The target is a PA2169 family four-helix-bundle protein from Dyella, possibly a single domain of it, and the binder is a nanobody. Every structure and binding effect described here is computed rather than measured.

Target sequence: MNTDYDVNILSGLIGATMDSARHYRKVADNIGNPRIRALFEHLSIQRKLIALELQEQRTAICGNPQSEGILTIHPLRLFGNLRHAMDYGYCALIDEVERCEERIKAKYEHALTDGRLSAPSRTVVQNAYASVQEGCADMHALKRYPHAEQVHGELLEQR

Starting nanobody, numbered sequentially along its chain: QVQLQESGGGLVQPGGSLRLSCAASGSSFRYDDMGWYRQPPGKQREWVATISNRGSTLYADSVKGRFAISRDNAKNTVYLQMNDLKPEDTAVYYCNALGPRHFSWGQGTQVTVSS

Predicted complex (target, then binder):
Amino acid sequence: MNTDYDVNILSGLIGATMDSARHYRKVADNIGNPRIRALFEHLSIQRKLIALELQEQRTAICGNPQSEGILTIHPLRLFGNLRHAMDYGYCALIDEVERCEERIKAKYEHALTDGRLSAPSRTVVQNAYASVQEGCADMHALKRYPHAEQVHGELLEQR
Amino acid sequence: QVQLQESGGGLVQPGGSLRLSCAASGSSFRYDDMGWYRQPPGKQREWVATISNRGSTLYADSVKGRFAISRDNAKNTVYLQMNDLKPEDTAVYYCNALGPRHFSWGQGTQVTVSS
């Protein structure tokens, strides 16, 4: 009973989280500033790690014999505008990233307010949610200081 | 302020092994994701491997099965075990720490794989 529900919720979160990872990789590949590029590279990798942890929980529930790679990805347009926003400059890009992060955060919040997640699945989703919240905070900080060196880069430490 | 110091690089023949270490000081190491990057001669820095604060690992395709990242939170150290080294693994290897409000690189350690 919880098995089918948990698998459906985890699959949706995996899909959204992997979509963010792919788009952050694309952003990083097109950023010339090395500090900002590294931040987006980190975000992409973080989202892959989160998705992996969610996938491990889904596999533990399913016993891993069937098609676990079937991400029935409904058309995820959460990050579809990132390439376009890059054409309008750094501030527009950061605004769009922030908007996409809030959408992902909301998906996690909805999953956690549902009382039907099993305890093991809830724990994994809560851990992933905490990481998503940190990413949102990083984007808010970049919005106040559009040059990473003022907030996350050279002030923290490169010499 | 996080300071990172890489060590363990050197000259090695193809097929050989090296273990890189990165010691961190002055931070909440156990809460940071830790990573290794490398910069081959004349090329951009590229990602190699990452280990999350919970111990989950990811690897670049070019090093999967040959490299292993690990961490020792008691020693504030991250490691990169590199096996079956190839000439294309020649690079300066950098350790990286990224937490919610900080982003740090080490100074790098040279790895040279040559006959």
């Amino acid at each position: 009973m919880n098995t089918d529900y948990d698998v459906n919720i985890l699959s949706g979160l995996i899909g959204a989280t992997m979509d963010s990872a792919r788009h952050y990789r694309k952003v990083a590949d097109n950023i010339g500033n090395p500090r900002i590029r590294a931040l987006f590279e980190h975000l992409s990798i973080q989202r892959k790690l989160i998705a992996l942890e969610l996938q491990e929980q889904r596999t533990a529930i399913c016993g891993n014999p069937q098609s676990e790679g079937i991400l029935t990805i409904h058309p995820l347009r959460l990050f579809g505008n990132l390439r376009h926003a890059m054409d309008y400059g750094y501030c527009a890009l950061i605004d769009e990233v922030e908007r996409c992060e809030e959408r992902i955060k909301a998906k996690y919040e909805h999953a956690l307010t549902d009382g039907r997640l099993s305890a093991p699945s809830r724990t994994v989703v809560q851990n992933a949610y905490a990481s998503v919240q940190e990413g949102c905070a990083d984007m808010h900080a970049l919005k106040r200081y559009p040059h990473a060196e003022q907030v996350h880069g050279e002030l923290l430490e490169q010499r | 302020q996080v300071q990172l110091q890489e060590s363990g690089g050197g000259l090695v023949q193809p097929g050989g092994s090296l273990r890189l270490s990165c010691a961190a000081s002055g931070s909440s190491f156990r809460y940071d994701d830790m990573g290794w990057y490398r910069q081959p001669p004349g090329k951009q820095r590229e990602w190699v491997a990452t280990i999350s604060n919970r111990g989950s690992t990811l690897y670049a395709d070019s090093v999967k099965g040959r490299f292993a990242i690990s961490r020792d939170n008691a020693k504030n150290t991250v490691y990169l075990q590199m096996n079956d080294l190839k000439p294309e693994d020649t690079a300066v290897y950098y350790c990286n720490a990224l937490g919610p409000r900080h982003f740090s690189w080490g100074q790098g350690t040279q790895v040279t794989v040559s006959s």

The nanobody sits mainly along one target helix. In CDR2, Arg54 forms a salt bridge and Ser56 a hydrogen bond with target Glu53, while Leu58 lies against Lys48 and Leu49. CDR2's Thr50 and framework Trp47 meet target Ile45. In CDR3, Leu98, Pro100 and Phe103 touch target His42, Glu134 and Ala38, respectively, and framework Trp105 reaches Gln158.

Does changing proline 100 to leucine and serine 104 to threonine push affinity up or down?

Prediction: Neither direction, it seems. Leu100 trades proline's contact with target Glu134 for Leu39 and Asp138, and binder Asp33 picks up target Leu49. Position 104 has no lasting contact either way. The starting design remains the running best.

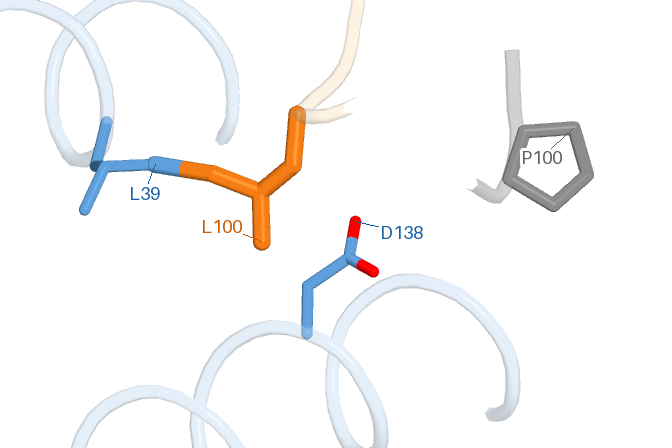
Proline 100 to leucine near target Leu39 and Asp138, with the old side chain gray, the new one orange and target residues blue. In every panel, a dashed line is a polar contact in that particular model; the discussion ignores those that don't recur across predictions.

Would a variant with arginine 54 to tyrosine and phenylalanine 103 to proline outcompete the running best?

Prediction: No, plausibly it would lose by a wide margin. The nanobody docks differently, with Tyr54 at target Asp29 and Glu41, and Pro103 at Leu52 instead of Ala38. Uncharged tyrosine cannot keep the Glu53 salt bridge, which may have helped position the binder.

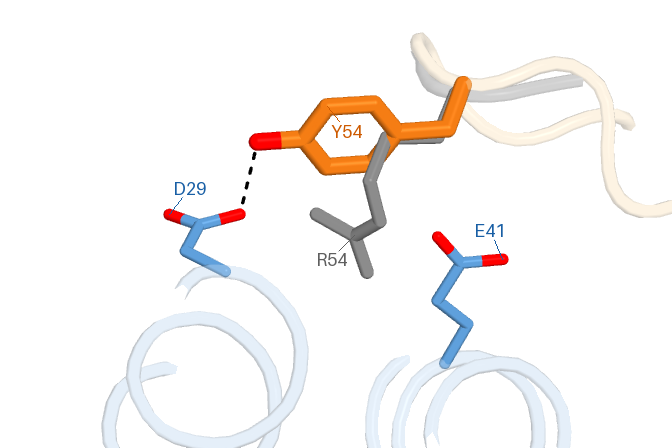
Arginine 54 to tyrosine, with target Asp29 and Glu41.

Claim: arginine 54 to lysine with phenylalanine 103 to leucine makes a better binder. Agree or disagree?

Prediction: Disagree; it binds worse. Lysine keeps the charge but pairs with target Asp29 in a different pose, while Leu103 lands on Met18, Ala51 and Leu52, its backbone hydrogen-bonding to Gln55. Conserving charge and hydrophobicity evidently does not guarantee the same fit.

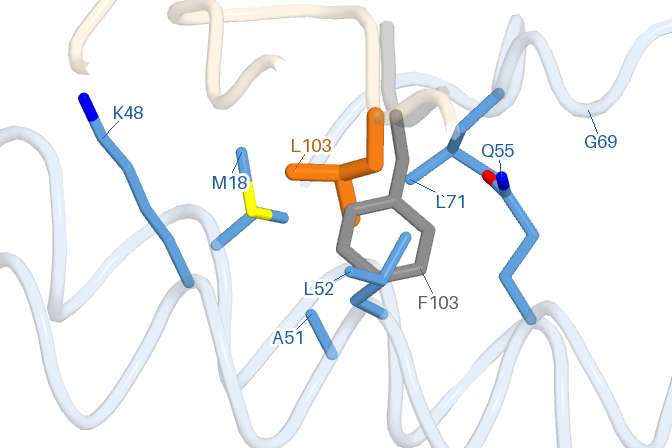
Phenylalanine 103 to leucine, with target Met18, Ala51, Leu52 and Gln55.

Is the variant with aspartate 33 to glutamine and leucine 58 to tyrosine predicted to bind more strongly?

Prediction: No, it appears to bind far more weakly. Asp33, in CDR1, only grazed target Gln46, whereas Leu58 rested on Lys48 and Leu49. A ring may be too bulky there, but the variant has no reliable pose to confirm this.

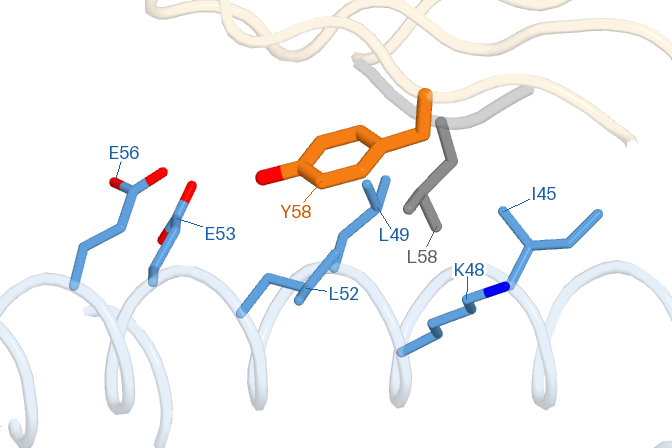
Leucine 58 to tyrosine, with target Lys48, Leu49 and Leu52.

How would you characterise the outcome of threonine 50 to leucine with threonine 57 to isoleucine?

Prediction: Impaired binding. The pose shifts, Leu50 adds target Gln46 to its Ile45 contact, and binder Phe103 gains Leu39. Ile57 brushes Leu49 but no longer Leu52. These contacts do not explain the loss.

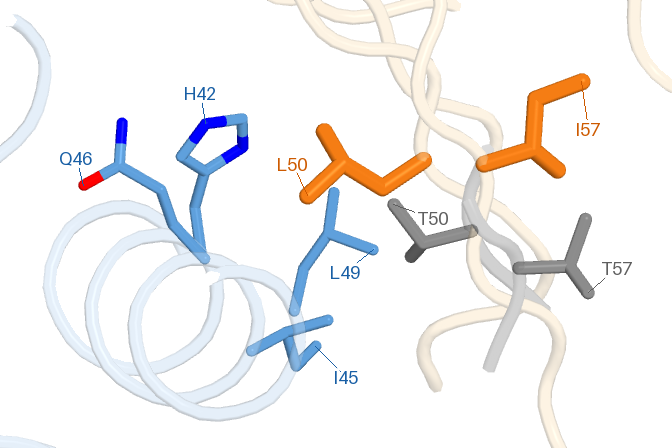
Threonine 50 to leucine and threonine 57 to isoleucine, with target Ile45, Gln46 and Leu49.

What's the likely effect of threonine 50 to isoleucine with phenylalanine 103 to isoleucine?

Prediction: Likely a large loss in binding. No dependable pose emerges. Extra bulk against target Ile45, removal of the ring from Ala38, or both could be responsible.

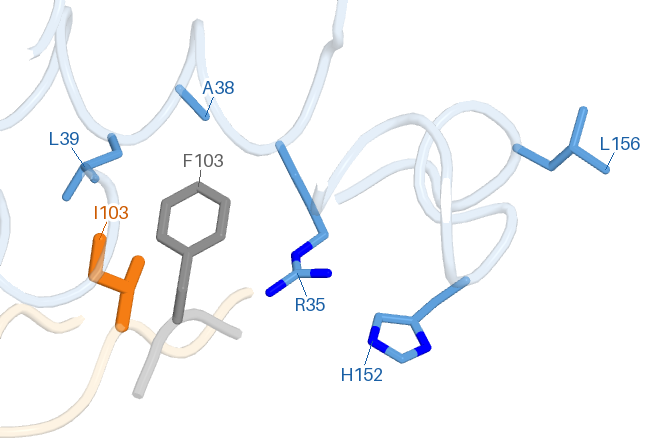
Phenylalanine 103 to isoleucine, with target Arg35, Ala38 and Leu39.

In your opinion, does serine 56 to threonine with leucine 58 to isoleucine move affinity up or down?

Prediction: Neither, apparently. Thr56 retains a hydroxyl and the hydrogen bond to target Glu53. In a shifted pose, Ile58 keeps Lys48 and Leu49 and adds Leu52. These similar side chains seem tolerated, but the starting design stays the running best.

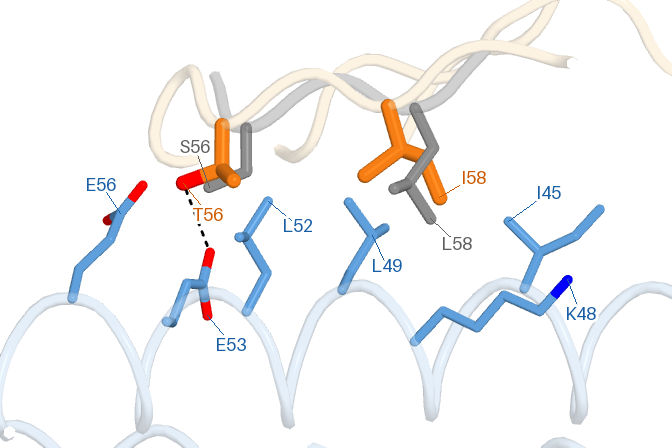
Serine 56 to threonine and leucine 58 to isoleucine, with target Lys48, Leu49, Leu52 and Glu53.

Would arginine 54 to tyrosine with phenylalanine 103 to aspartate let a variant outcompete the running best?

Prediction: No, plausibly it would lose badly. The complex cannot be placed with confidence. The variant gives up the charge that paired with target Glu53 and puts a carboxylate where a nonpolar ring met Ala38; either could hurt.

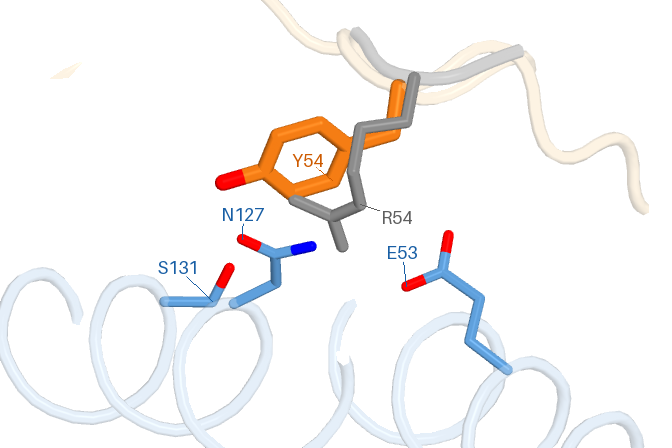
Arginine 54 to tyrosine laid onto the earlier pose, with target Glu53, Asn127 and Ser131.

Claim: aspartate 33 to valine with leucine 58 to tryptophan improves on the running best. Agree or disagree?

Prediction: Disagree; it binds much worse, with no trustworthy pose. A second aromatic at 58 strengthens the suspicion of crowding near target Lys48 and Leu49, although position 33 has again changed too.

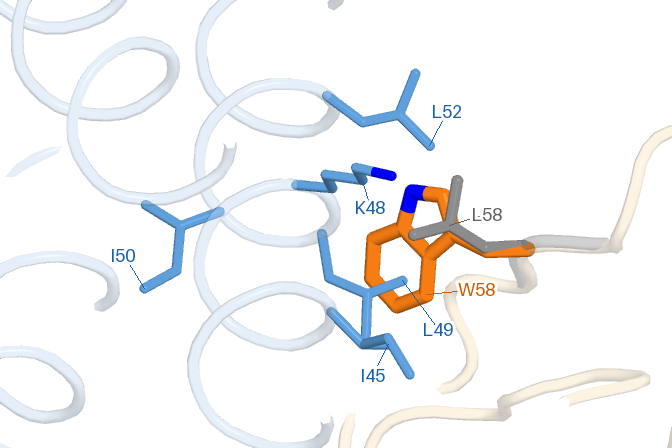
Leucine 58 to tryptophan laid onto the earlier pose, with target Ile45, Lys48 and Leu49.

Is the variant with threonine 50 to valine and serine 56 to threonine predicted to bind more strongly?

Prediction: Yes, it appears to, and it becomes the running best. Valine, threonine's size but nonpolar, touches target Leu49 as well as Ile45, while binder Leu58 lets go of Leu49. Thr56 keeps the Glu53 hydrogen bond and adds Leu52. Modest extra packing on this hydrophobic patch may explain the gain, though neither substitution is tested alone.

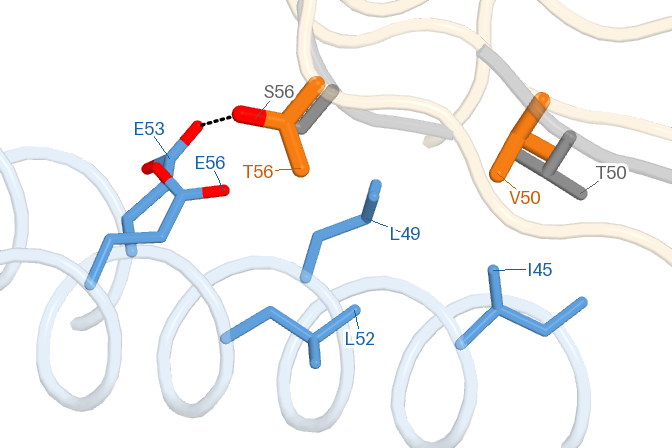
Threonine 50 to valine and serine 56 to threonine, with target Ile45, Leu49, Leu52 and Glu53.

How would you characterise the outcome of threonine 56 to isoleucine with leucine 58 to tyrosine?

Prediction: Severely impaired binding. Ile56 adds target Leu49 but has no hydroxyl to bond with Glu53. Tyr58 touches only Lys48, as leucine did. Both the lost hydrogen bond and the bulkier ring are suspects.

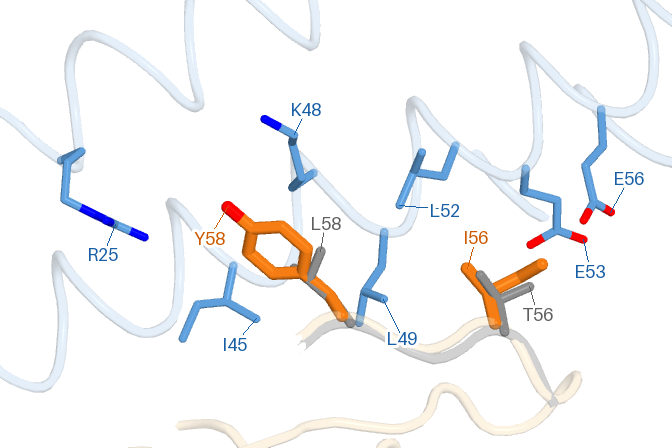
Threonine 56 to isoleucine and leucine 58 to tyrosine, with target Lys48, Leu49, Leu52 and Glu53.

What's the likely effect of leucine 98 to histidine with arginine 101 to asparagine?

Prediction: Likely a gain in binding, and both substitutions carry forward. Leu98 lay against target His42 and Ile45; His98 hydrogen-bonds to His42 and Asp138, suggesting that a polar ring suits this spot. Arg101 had no stable contact, and Asn101 merely skims Leu156. As the pose shifts, binder Phe103 settles onto Ala38, Leu39 and His42, while Pro100 loses a contact with Asp138.

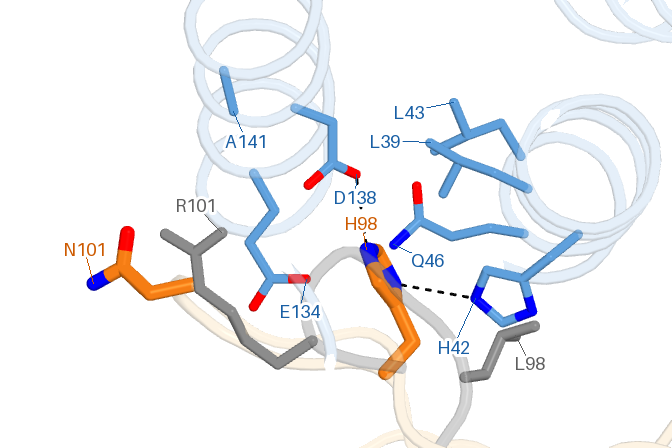
Leucine 98 to histidine and arginine 101 to asparagine, with target His42, Glu134 and Asp138.

Would you expect aspartate 33 to tyrosine with valine 50 to threonine to push affinity up or down?

Prediction: Up, giving a new running best. Asp33 hardly reached target His42 and Gln46. In an adjusted pose, Tyr33 rests against both, plus Leu49, and hydrogen-bonds to Ser131. The restored Thr50 keeps valine's contacts with Ile45 and Leu49. Tyrosine's longer reach is the likelier explanation, though it is not isolated.

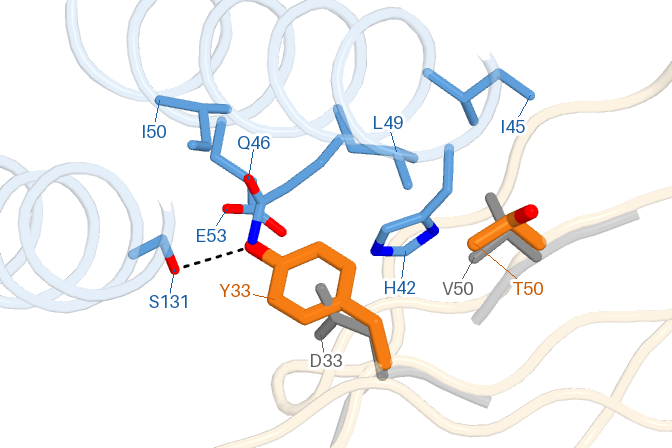
Aspartate 33 to tyrosine and valine 50 to threonine, with target His42, Ile45, Gln46, Leu49 and Ser131.

Would a variant with glycine 55 to serine and phenylalanine 103 to leucine outcompete the running best?

Prediction: No, plausibly it would lose. Position 55 makes no persistent contact either way. Leu103 abandons target Ala38, Leu39 and His42 and only grazes Leu156. The pose shifts and binder His98 loses its bond to Asp138, so the phenyl ring may help hold CDR3 in place.

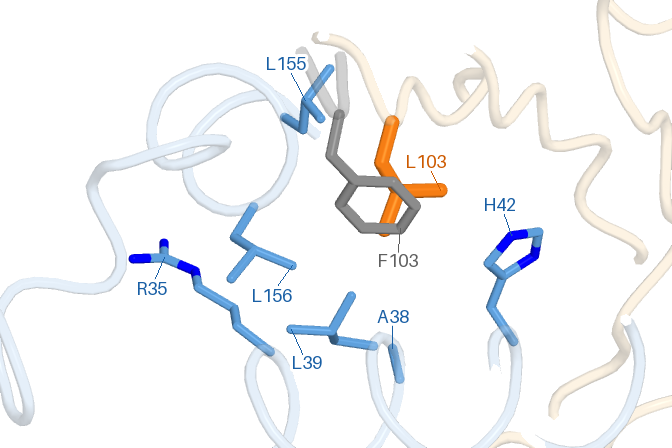
Phenylalanine 103 to leucine, with target Ala38, Leu39, His42 and Leu156.

Claim: serine 52 to lysine with phenylalanine 103 to leucine beats the running best. Agree or disagree?

Prediction: Disagree; it binds far worse. In CDR2, Lys52 turns serine's hydrogen bond with target Glu53 into a salt bridge, but the nanobody docks differently and Leu103 meets only Glu41. The new charge pair apparently cannot offset the rearrangement.

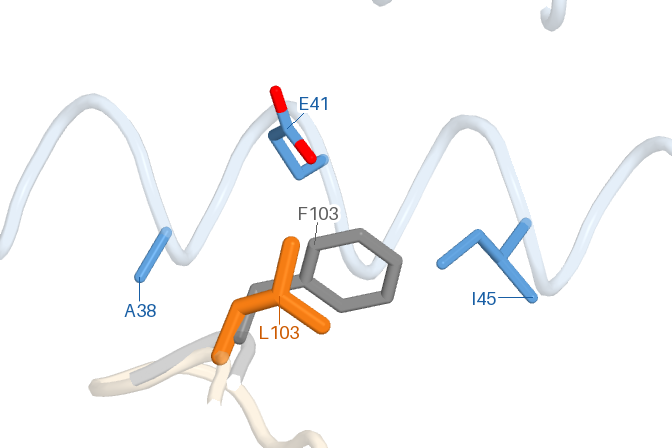
Phenylalanine 103 to leucine, with target Ala38, Glu41 and Ile45.

The best design overall differs from the start by aspartate 33 to tyrosine, serine 56 to threonine, leucine 98 to histidine and arginine 101 to asparagine. It is predicted to bind far better, with a confidently modelled interface.

Final sequence: QVQLQESGGGLVQPGGSLRLSCAASGSSFRYDYMGWYRQPPGKQREWVATISNRGTTLYADSVKGRFAISRDNAKNTVYLQMNDLKPEDTAVYYCNAHGPNHFSWGQGTQVTVSS

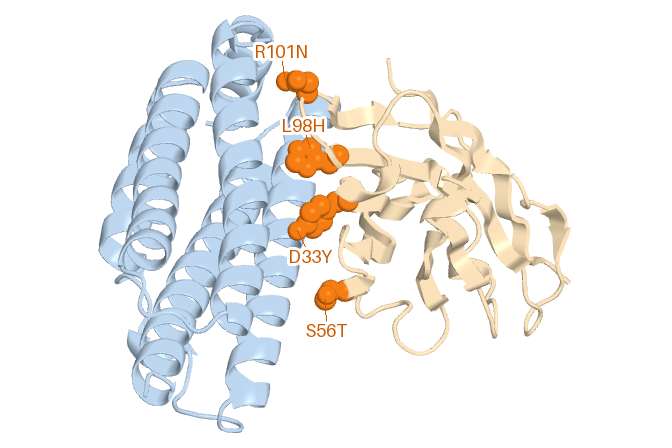
The final complex, with the target pale blue, the binder pale orange and side chains that differ from the start as orange spheres.

The predictions favor a binder that surrounds target Glu53 with a positive charge from Arg54 and small hydroxyl side chains at 52 and 56. Over the target's hydrophobic Ile45, Leu49 and Leu52, they favor Trp47, compact threonine or valine at 50, the methyl-bearing Thr56, and leucine or isoleucine at 58. Around target His42 they favor rings: Tyr33 reaching Ser131, His98 bonding to Asp138, and Phe103 covering Ala38 and Leu39.

They disfavor replacing Phe103 or Arg54, aromatics at 58, leucine or isoleucine at 50, and losing the hydroxyl at 52 or 56. Because the substitutions all come in pairs, these single-position preferences remain inferences.